# A helical minibinder on a RelE/ParE family toxin

The binder covered a mixed surface on its target, a bacterial RelE/ParE family toxin from a type II toxin-antitoxin system. This surface comprised a face of strands, an acidic stretch of helix and loops carrying aromatic and aliphatic side chains.

Target sequence: MKIMDGQTDVSSLADLGSVAVRLLCSGDFTALATQFGYALAYDRDPAVAIREELALSLSDLGASTLGPPPDQLPSVSYFEPNDTRLFALVEQYIPTDRTGHVLLELIVSSQGADKHVVLEQISAAA

Starting binder: RRDRIYQQIRDLAQSGPEDYEEFRRDLKRLRALLRQAKKKNPNGLSPETAELIIIFREKKKRFFAQ

The predicted pose of the binder on its target:
Amino acid sequence: MKIMDGQTDVSSLADLGSVAVRLLCSGDFTALATQFGYALAYDRDPAVAIREELALSLSDLGASTLGPPPDQLPSVSYFEPNDTRLFALVEQYIPTDRTGHVLLELIVSSQGADKHVVLEQISAAA
Amino acid sequence: RRDRIYQQIRDLAQSGPEDYEEFRRDLKRLRALLRQAKKKNPNGLSPETAELIIIFREKKKRFFAQ
């Protein structure tokens, strides 16, 4: 997802994180893949890869389902100047039907004058 | 100190797991190191943390890109 320079503030990035979280929680893996992509899909179909990562994450937690999207906004962190073009990290912990959480991560990267938001990772977290 | 953490991460990224269980253990270890790196700079994410994310991507790429 390409974003404008006026969309890189904490509130704007947190809102994008909330969109991604809602899509994941509703099981709309196709919409999540279409809007955000998936940086770690590689040779896999992005929507399928997202679904499989969520399933593995839930299995690691002994959980069956994600809970509702949290009321708390996603956290936003900015990278100091660096050579990797990574600009920001957006993180949200999502409750499950067990005691564990699934962590959703978005990465904001610079490419030329533009910024791009991509789904980076879905993982098991305590 | 800093060099030791990055050397451990480079070693993990260069290792090629033979099976899925070893791959998942390596990913869990890389994630723990990334969490430690994030804590060292509470006001922002360091260039070293950015490099760790790139190394994490490379580990997954070696497994899923065939």
């Amino acid at each position: 997802m390409k974003i404008m320079d006026g969309q890189t503030d904490v509130s704007s990035l947190a809102d994008l994180g909330s969109v991604a979280v809602r899509l994941l929680c509703s099981g709309d893996f196709t919409a999540l893949a279409t809007q955000f992509g998936y940086a770690l899909a590689y040779d896999r179909d992005p929507a399928v890869a997202i679904r499989e990562e969520l399933a593995l994450s839930l299995s690691d937690l002994g959980a069956s389902t994600l809970g509702p999207p949290p009321d708390q906004l996603p956290s936003v962190s900015y990278f100091e100047p660096n050579d990797t073009r990574l600009f920001a990290l957006v993180e949200q912990y999502i409750p499950t039907d067990r005691t564990g959480h699934v962590l959703l991560e978005l990465i904001v990267s610079s490419q030329g004058a533009d910024k791009h938001v991509v789904l980076e990772q879905i993982s098991a977290a305590a | 100190r800093r060099d030791r953490i990055y050397q451990q991460i480079r070693d993990l990224a260069q290792s090629g797991p033979e099976d899925y269980e070893e791959f998942r253990r390596d990913l869990k270890r890389l994630r723990a190191l990334l969490r430690q790196a994030k804590k060292k700079n509470p006001n922002g994410l360091s260039p070293e943390t950015a490099e760790l994310i790139i190394i994490f991507r490379e580990k997954k790429k070696r497994f899923f890109a065939q």

The binder's second helix presented basic side chains to target D60, E91 and Q121. In the following loop, binder L45 formed backbone hydrogen bonds with target Y78 and E80. The third helix ran from target F79 and L86, past L40, to Y42 and R44.

All structures and binding effects described here were predicted by computation rather than measured. Each trial made one mutation in the template, the best design up to that point, and was compared with it.

## The polar contacts

The first trial, K38R in the second helix, was predicted to be neutral. Arginine preserved the lysine's salt bridge to target E91 and added a hydrogen bond to target S75. Other contacts appeared, including binder L27 against target Q121, while binder L45 lost its packing against target Y78. The template kept lysine.

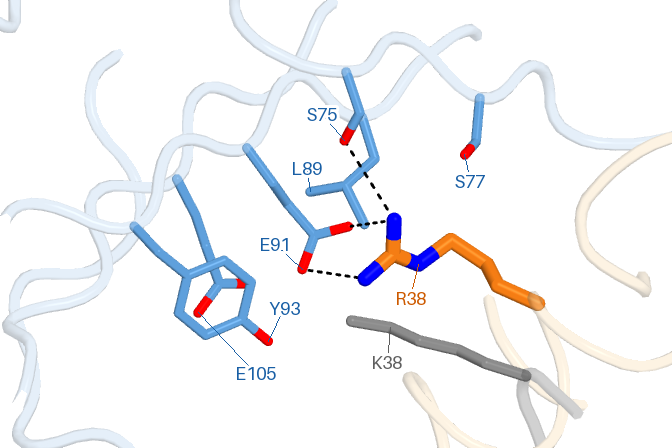
K38R, with the old side chain in gray, the new one in orange and target residues, including S75 and E91, in blue. Here and below, any dashes link polar atoms that lie close in one sampled model; the text follows the consensus of the predictions, so the two can differ.

With K60H, in the third helix, computed binding went down. The lysine had rested against target L40 and formed a salt bridge with target E53. Histidine is shorter and mostly uncharged, so it plausibly served neither role well, although the variant could not be placed reliably.

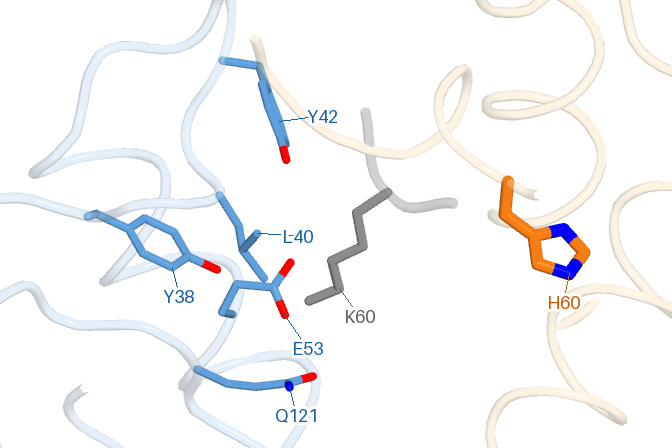
K60H, overlaid on the earlier design's pose, near target L40, Y42 and E53.

N41Q, in the loop after the second helix, scored above the template and was carried forward. The asparagine had hydrogen-bonded to target E80, whereas glutamine found no lasting partner. Farther away, binder K60 gained a hydrogen bond to target Y38 but approached the like-charged target R44. These changes did not clearly explain the gain.

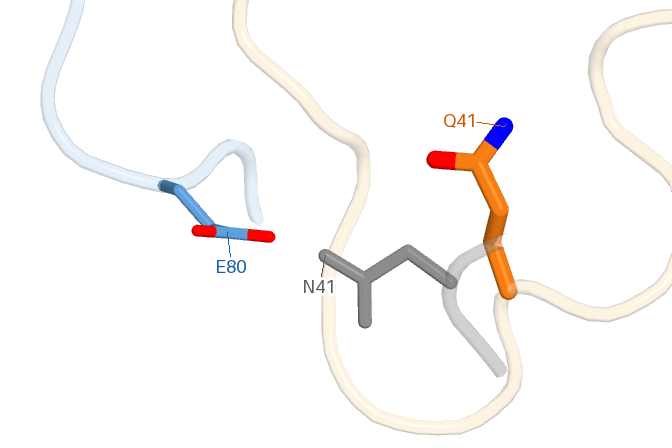
N41Q beside target E80.

Shortening a side chain of the second helix with R31A was predicted to be harmless, though it was not kept. The arginine had formed a salt bridge with target E53, hydrogen-bonded to Q121 and lain against S123; alanine only grazed the latter two. Binder R35 meanwhile settled against target L103, which may have offset the loss.

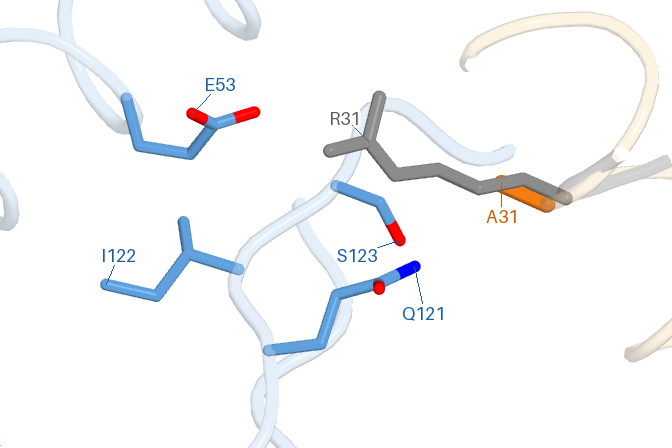
R31A with target E53, Q121 and S123.

## The loop around target T84

A50L, early in the third helix, made the modelled interaction much weaker. Alanine had nestled against target F79, T84 and L86. Leucine reached these and N82 as well, but binder P47 lost its contacts with target E80 and N82. The added bulk probably pushed the start of the helix away from the target loop.

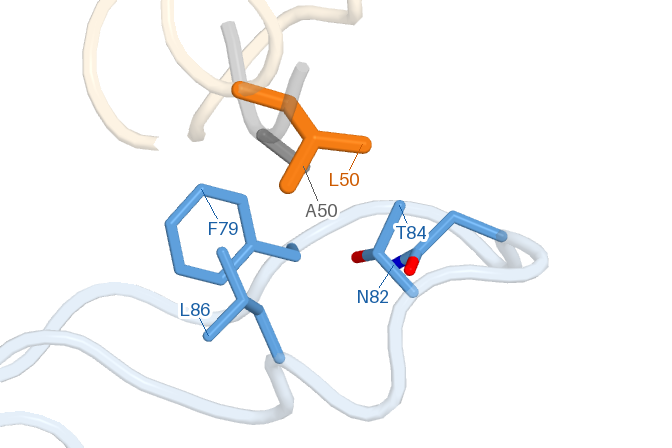
A50L among target F79, N82, T84 and L86.

At the neighbouring position, E51T was predicted to be harmful. Both side chains merely brushed target T84, so the contacts offered no explanation. Threonine branches at its β-carbon and suits helices less well than glutamate, so the cost may have arisen within the binder.

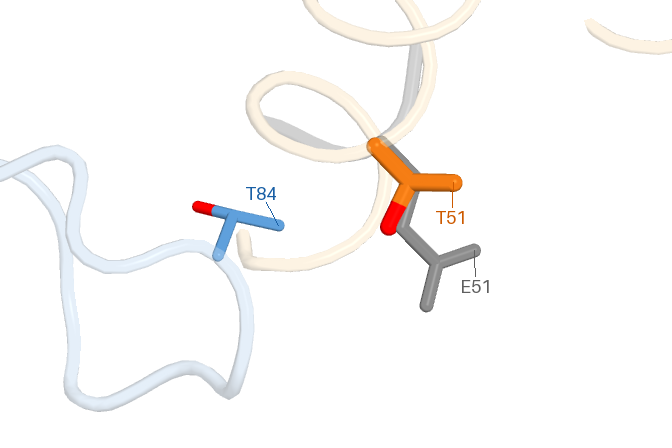
E51T next to target T84.

## The surroundings of target E53

R24Y, in the second helix, left computed binding about level and was not adopted. Tyrosine maintained the arginine's packing against target L56 but gave up its salt bridge to target E53, while binder R35 gained contact with target L103. That salt bridge therefore appeared dispensable.

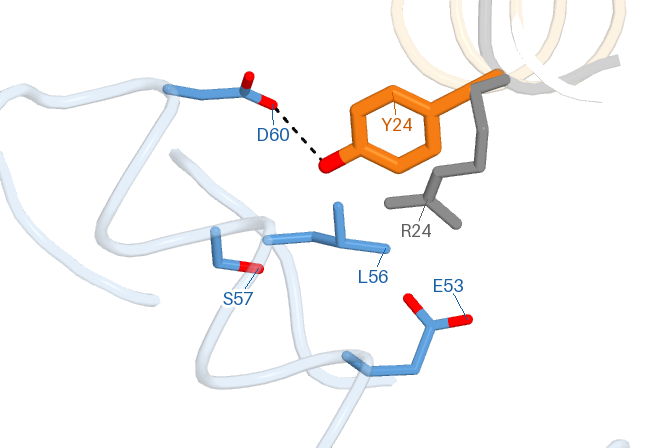
R24Y facing target E53, L56 and D60.

Near the end of the third helix, F64E was predicted to be beneficial and entered the template. Like the phenylalanine, glutamate lay against target Y42 and R44, but it also formed a salt bridge with R44. This pairing apparently outweighed the nearby negative charge of target E53 and losses elsewhere, including binder A65 against target Y42.

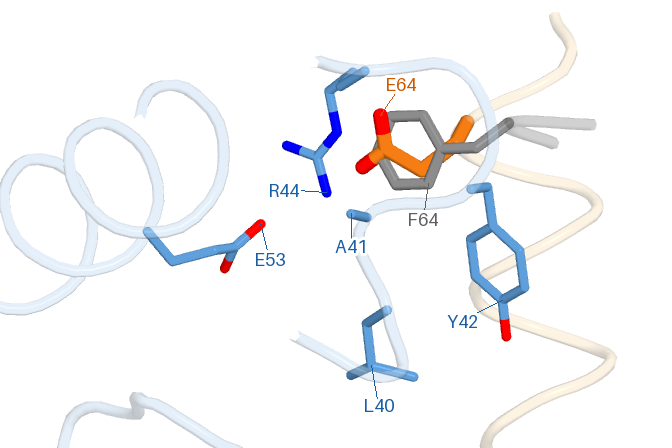
F64E with target Y42, R44 and E53.

## The strand face and its adjoining loop

Repeated on the updated template, K38R scored below it. Lysine and arginine both lay against target L89 and formed salt bridges with E91 and E105, so local contacts did not distinguish them. Elsewhere, binder R31 gained packing against target Q121, and binder E64 lost its packing against target R44. Since E64 was absent in the first trial, that loss might account for the different outcome.

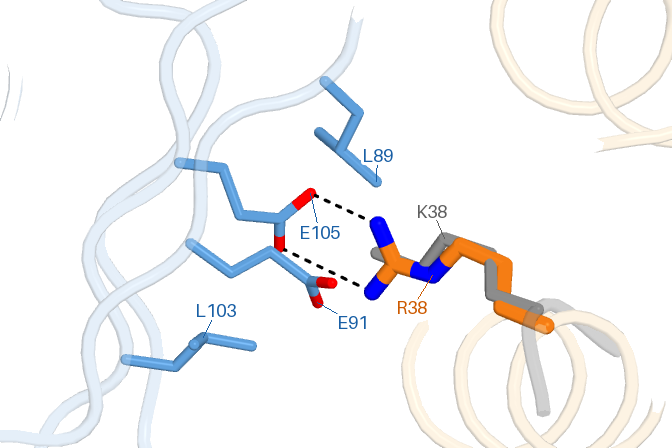
K38R near target L89, E91 and E105.

Computed binding went up with T49H, early in the third helix, and the mutation was retained. Neither residue made more than glancing contact with target F79. Binder K38, however, gained a hydrogen bond to target S77 and packing against E91, while losing its salt bridge to E105. The benefit may have been indirect, arising from this rearrangement or from removing a β-branched residue from the helix.

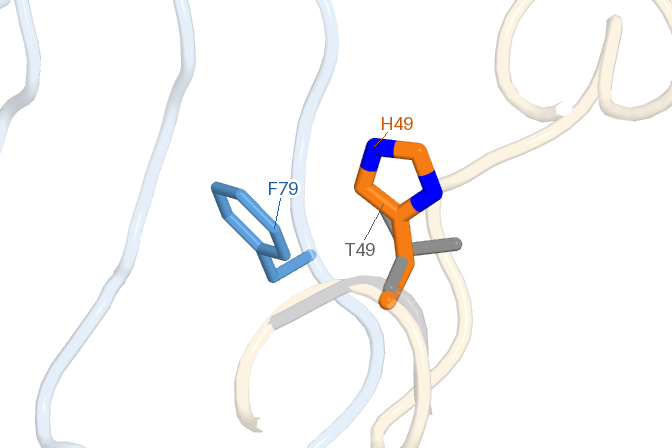
T49H beside target F79.

R35W, in the second helix, was predicted to be strongly deleterious. The arginine had stretched across target L103 and A125, whereas tryptophan only skimmed target Y93. New contacts from binder R31 to target L103, E105 and S123 did not compensate. The rigid indole ring probably could not follow the surface as the flexible arginine had.

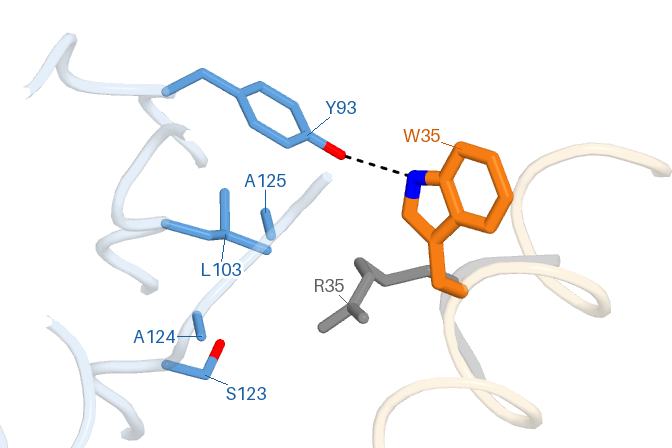
R35W with target Y93, L103 and A125.

H49V scored far below the template. Valine, like histidine, scarcely reached target F79, but the contact changes at binder K38 that had accompanied T49H were reversed. Both valine and threonine are β-branched and both fared worse than histidine, which suggested an effect on the shape or seating of the helix.

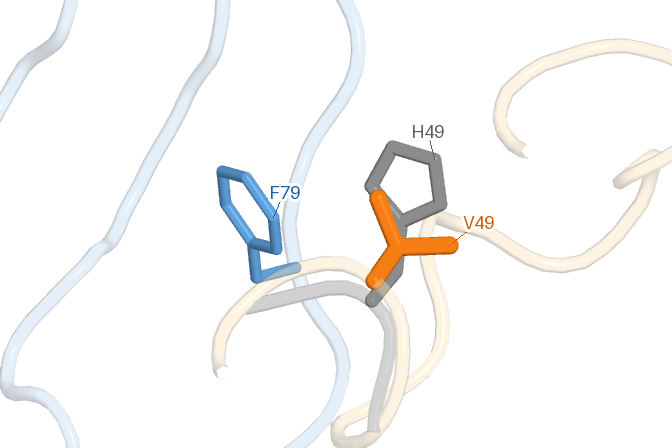
H49V beside target F79.

The modelled interaction became much weaker with P47V, at the start of the third helix. Proline had fitted against target E80 and N82, and valine retained only N82. The proline ring likely supplied both a close fit and a backbone constraint suited to the first turn of a helix.

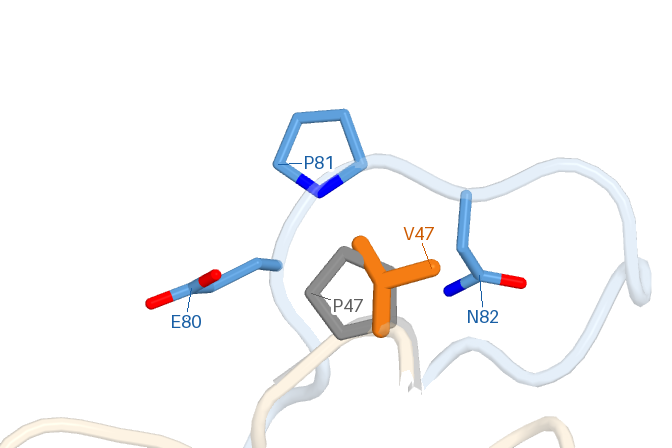
P47V against target E80, P81 and N82.

The charge reversal K38E sent computed binding sharply down. Lysine had hydrogen-bonded to target S77, lain against L89 and paired with E91; glutamate held no stable contact, presumably because E91 repelled it. Distant salt bridges, from binder K28 to target D60 and binder K60 to target E53, also disappeared, suggesting that the whole binder had shifted.

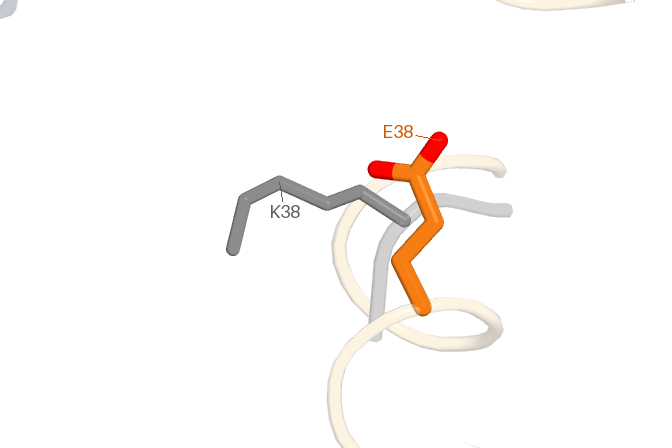
K38E, with the old binder overlaid on the new pose and no target residue close enough to be drawn.

P47Y was predicted to be very harmful. Tyrosine kept the contact with target N82 and reached D83, and binder R35 gained a hydrogen bond to target S123. Like valine, however, tyrosine lost the packing against target E80 and the backbone constraint, either of which could explain the preference for proline.

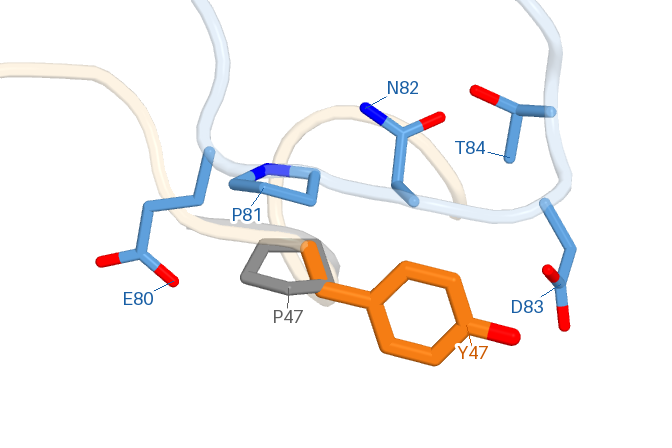
P47Y near target E80, N82 and D83.

A50W scored far below the template. The alanine had sat against target F79, T84 and L86, but no dependable arrangement emerged for tryptophan. Together with the leucine result, this implied too little room for a large side chain.

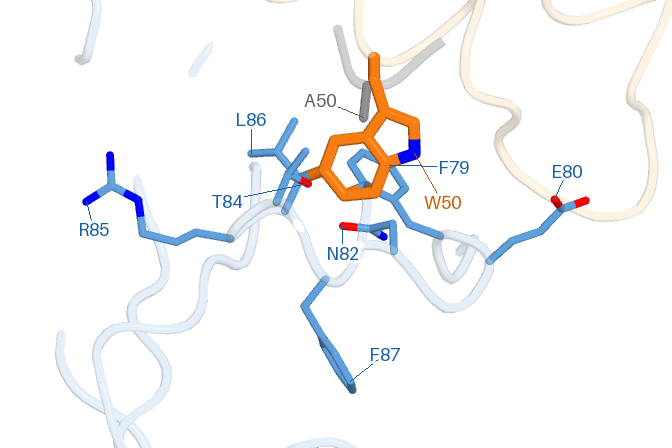
A50W among target F79, N82, T84 and L86.

## The interface as a whole

The best design combined N41Q, T49H and F64E. It scored far above the starting binder, and its interface was predicted with confidence.

Final binder: RRDRIYQQIRDLAQSGPEDYEEFRRDLKRLRALLRQAKKKQPNGLSPEHAELIIIFREKKKRFEAQ

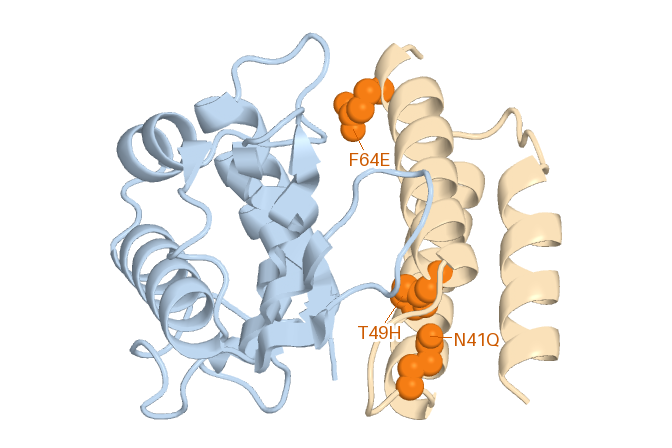
The final complex, with the target in pale blue, the binder in pale orange and the side chains changed by N41Q, T49H and F64E as orange spheres.

The predictions favored a compact fit to the target loop from F79 to L86, with proline at binder position 47 and a small side chain at 50. Binder L45, I53 and I54 supplied the surrounding hydrophobic contacts, and R57 paired with target E120, although none of these was varied. Elsewhere, the preferred side chains were flexible and charged: binder K38 at target E91, K60 at target L40 and E53, E64 at target R44, and R35 across target L103 and A125. Binder Q41 and H49 were favored despite little direct contact, whereas R24 and R31 each tolerated the replacement tried.

The predictions argued against bulk at binder position 50, loss of proline at 47, tryptophan at 35, negative charge at 38, histidine at 60 and β-branched residues at 49 or 51.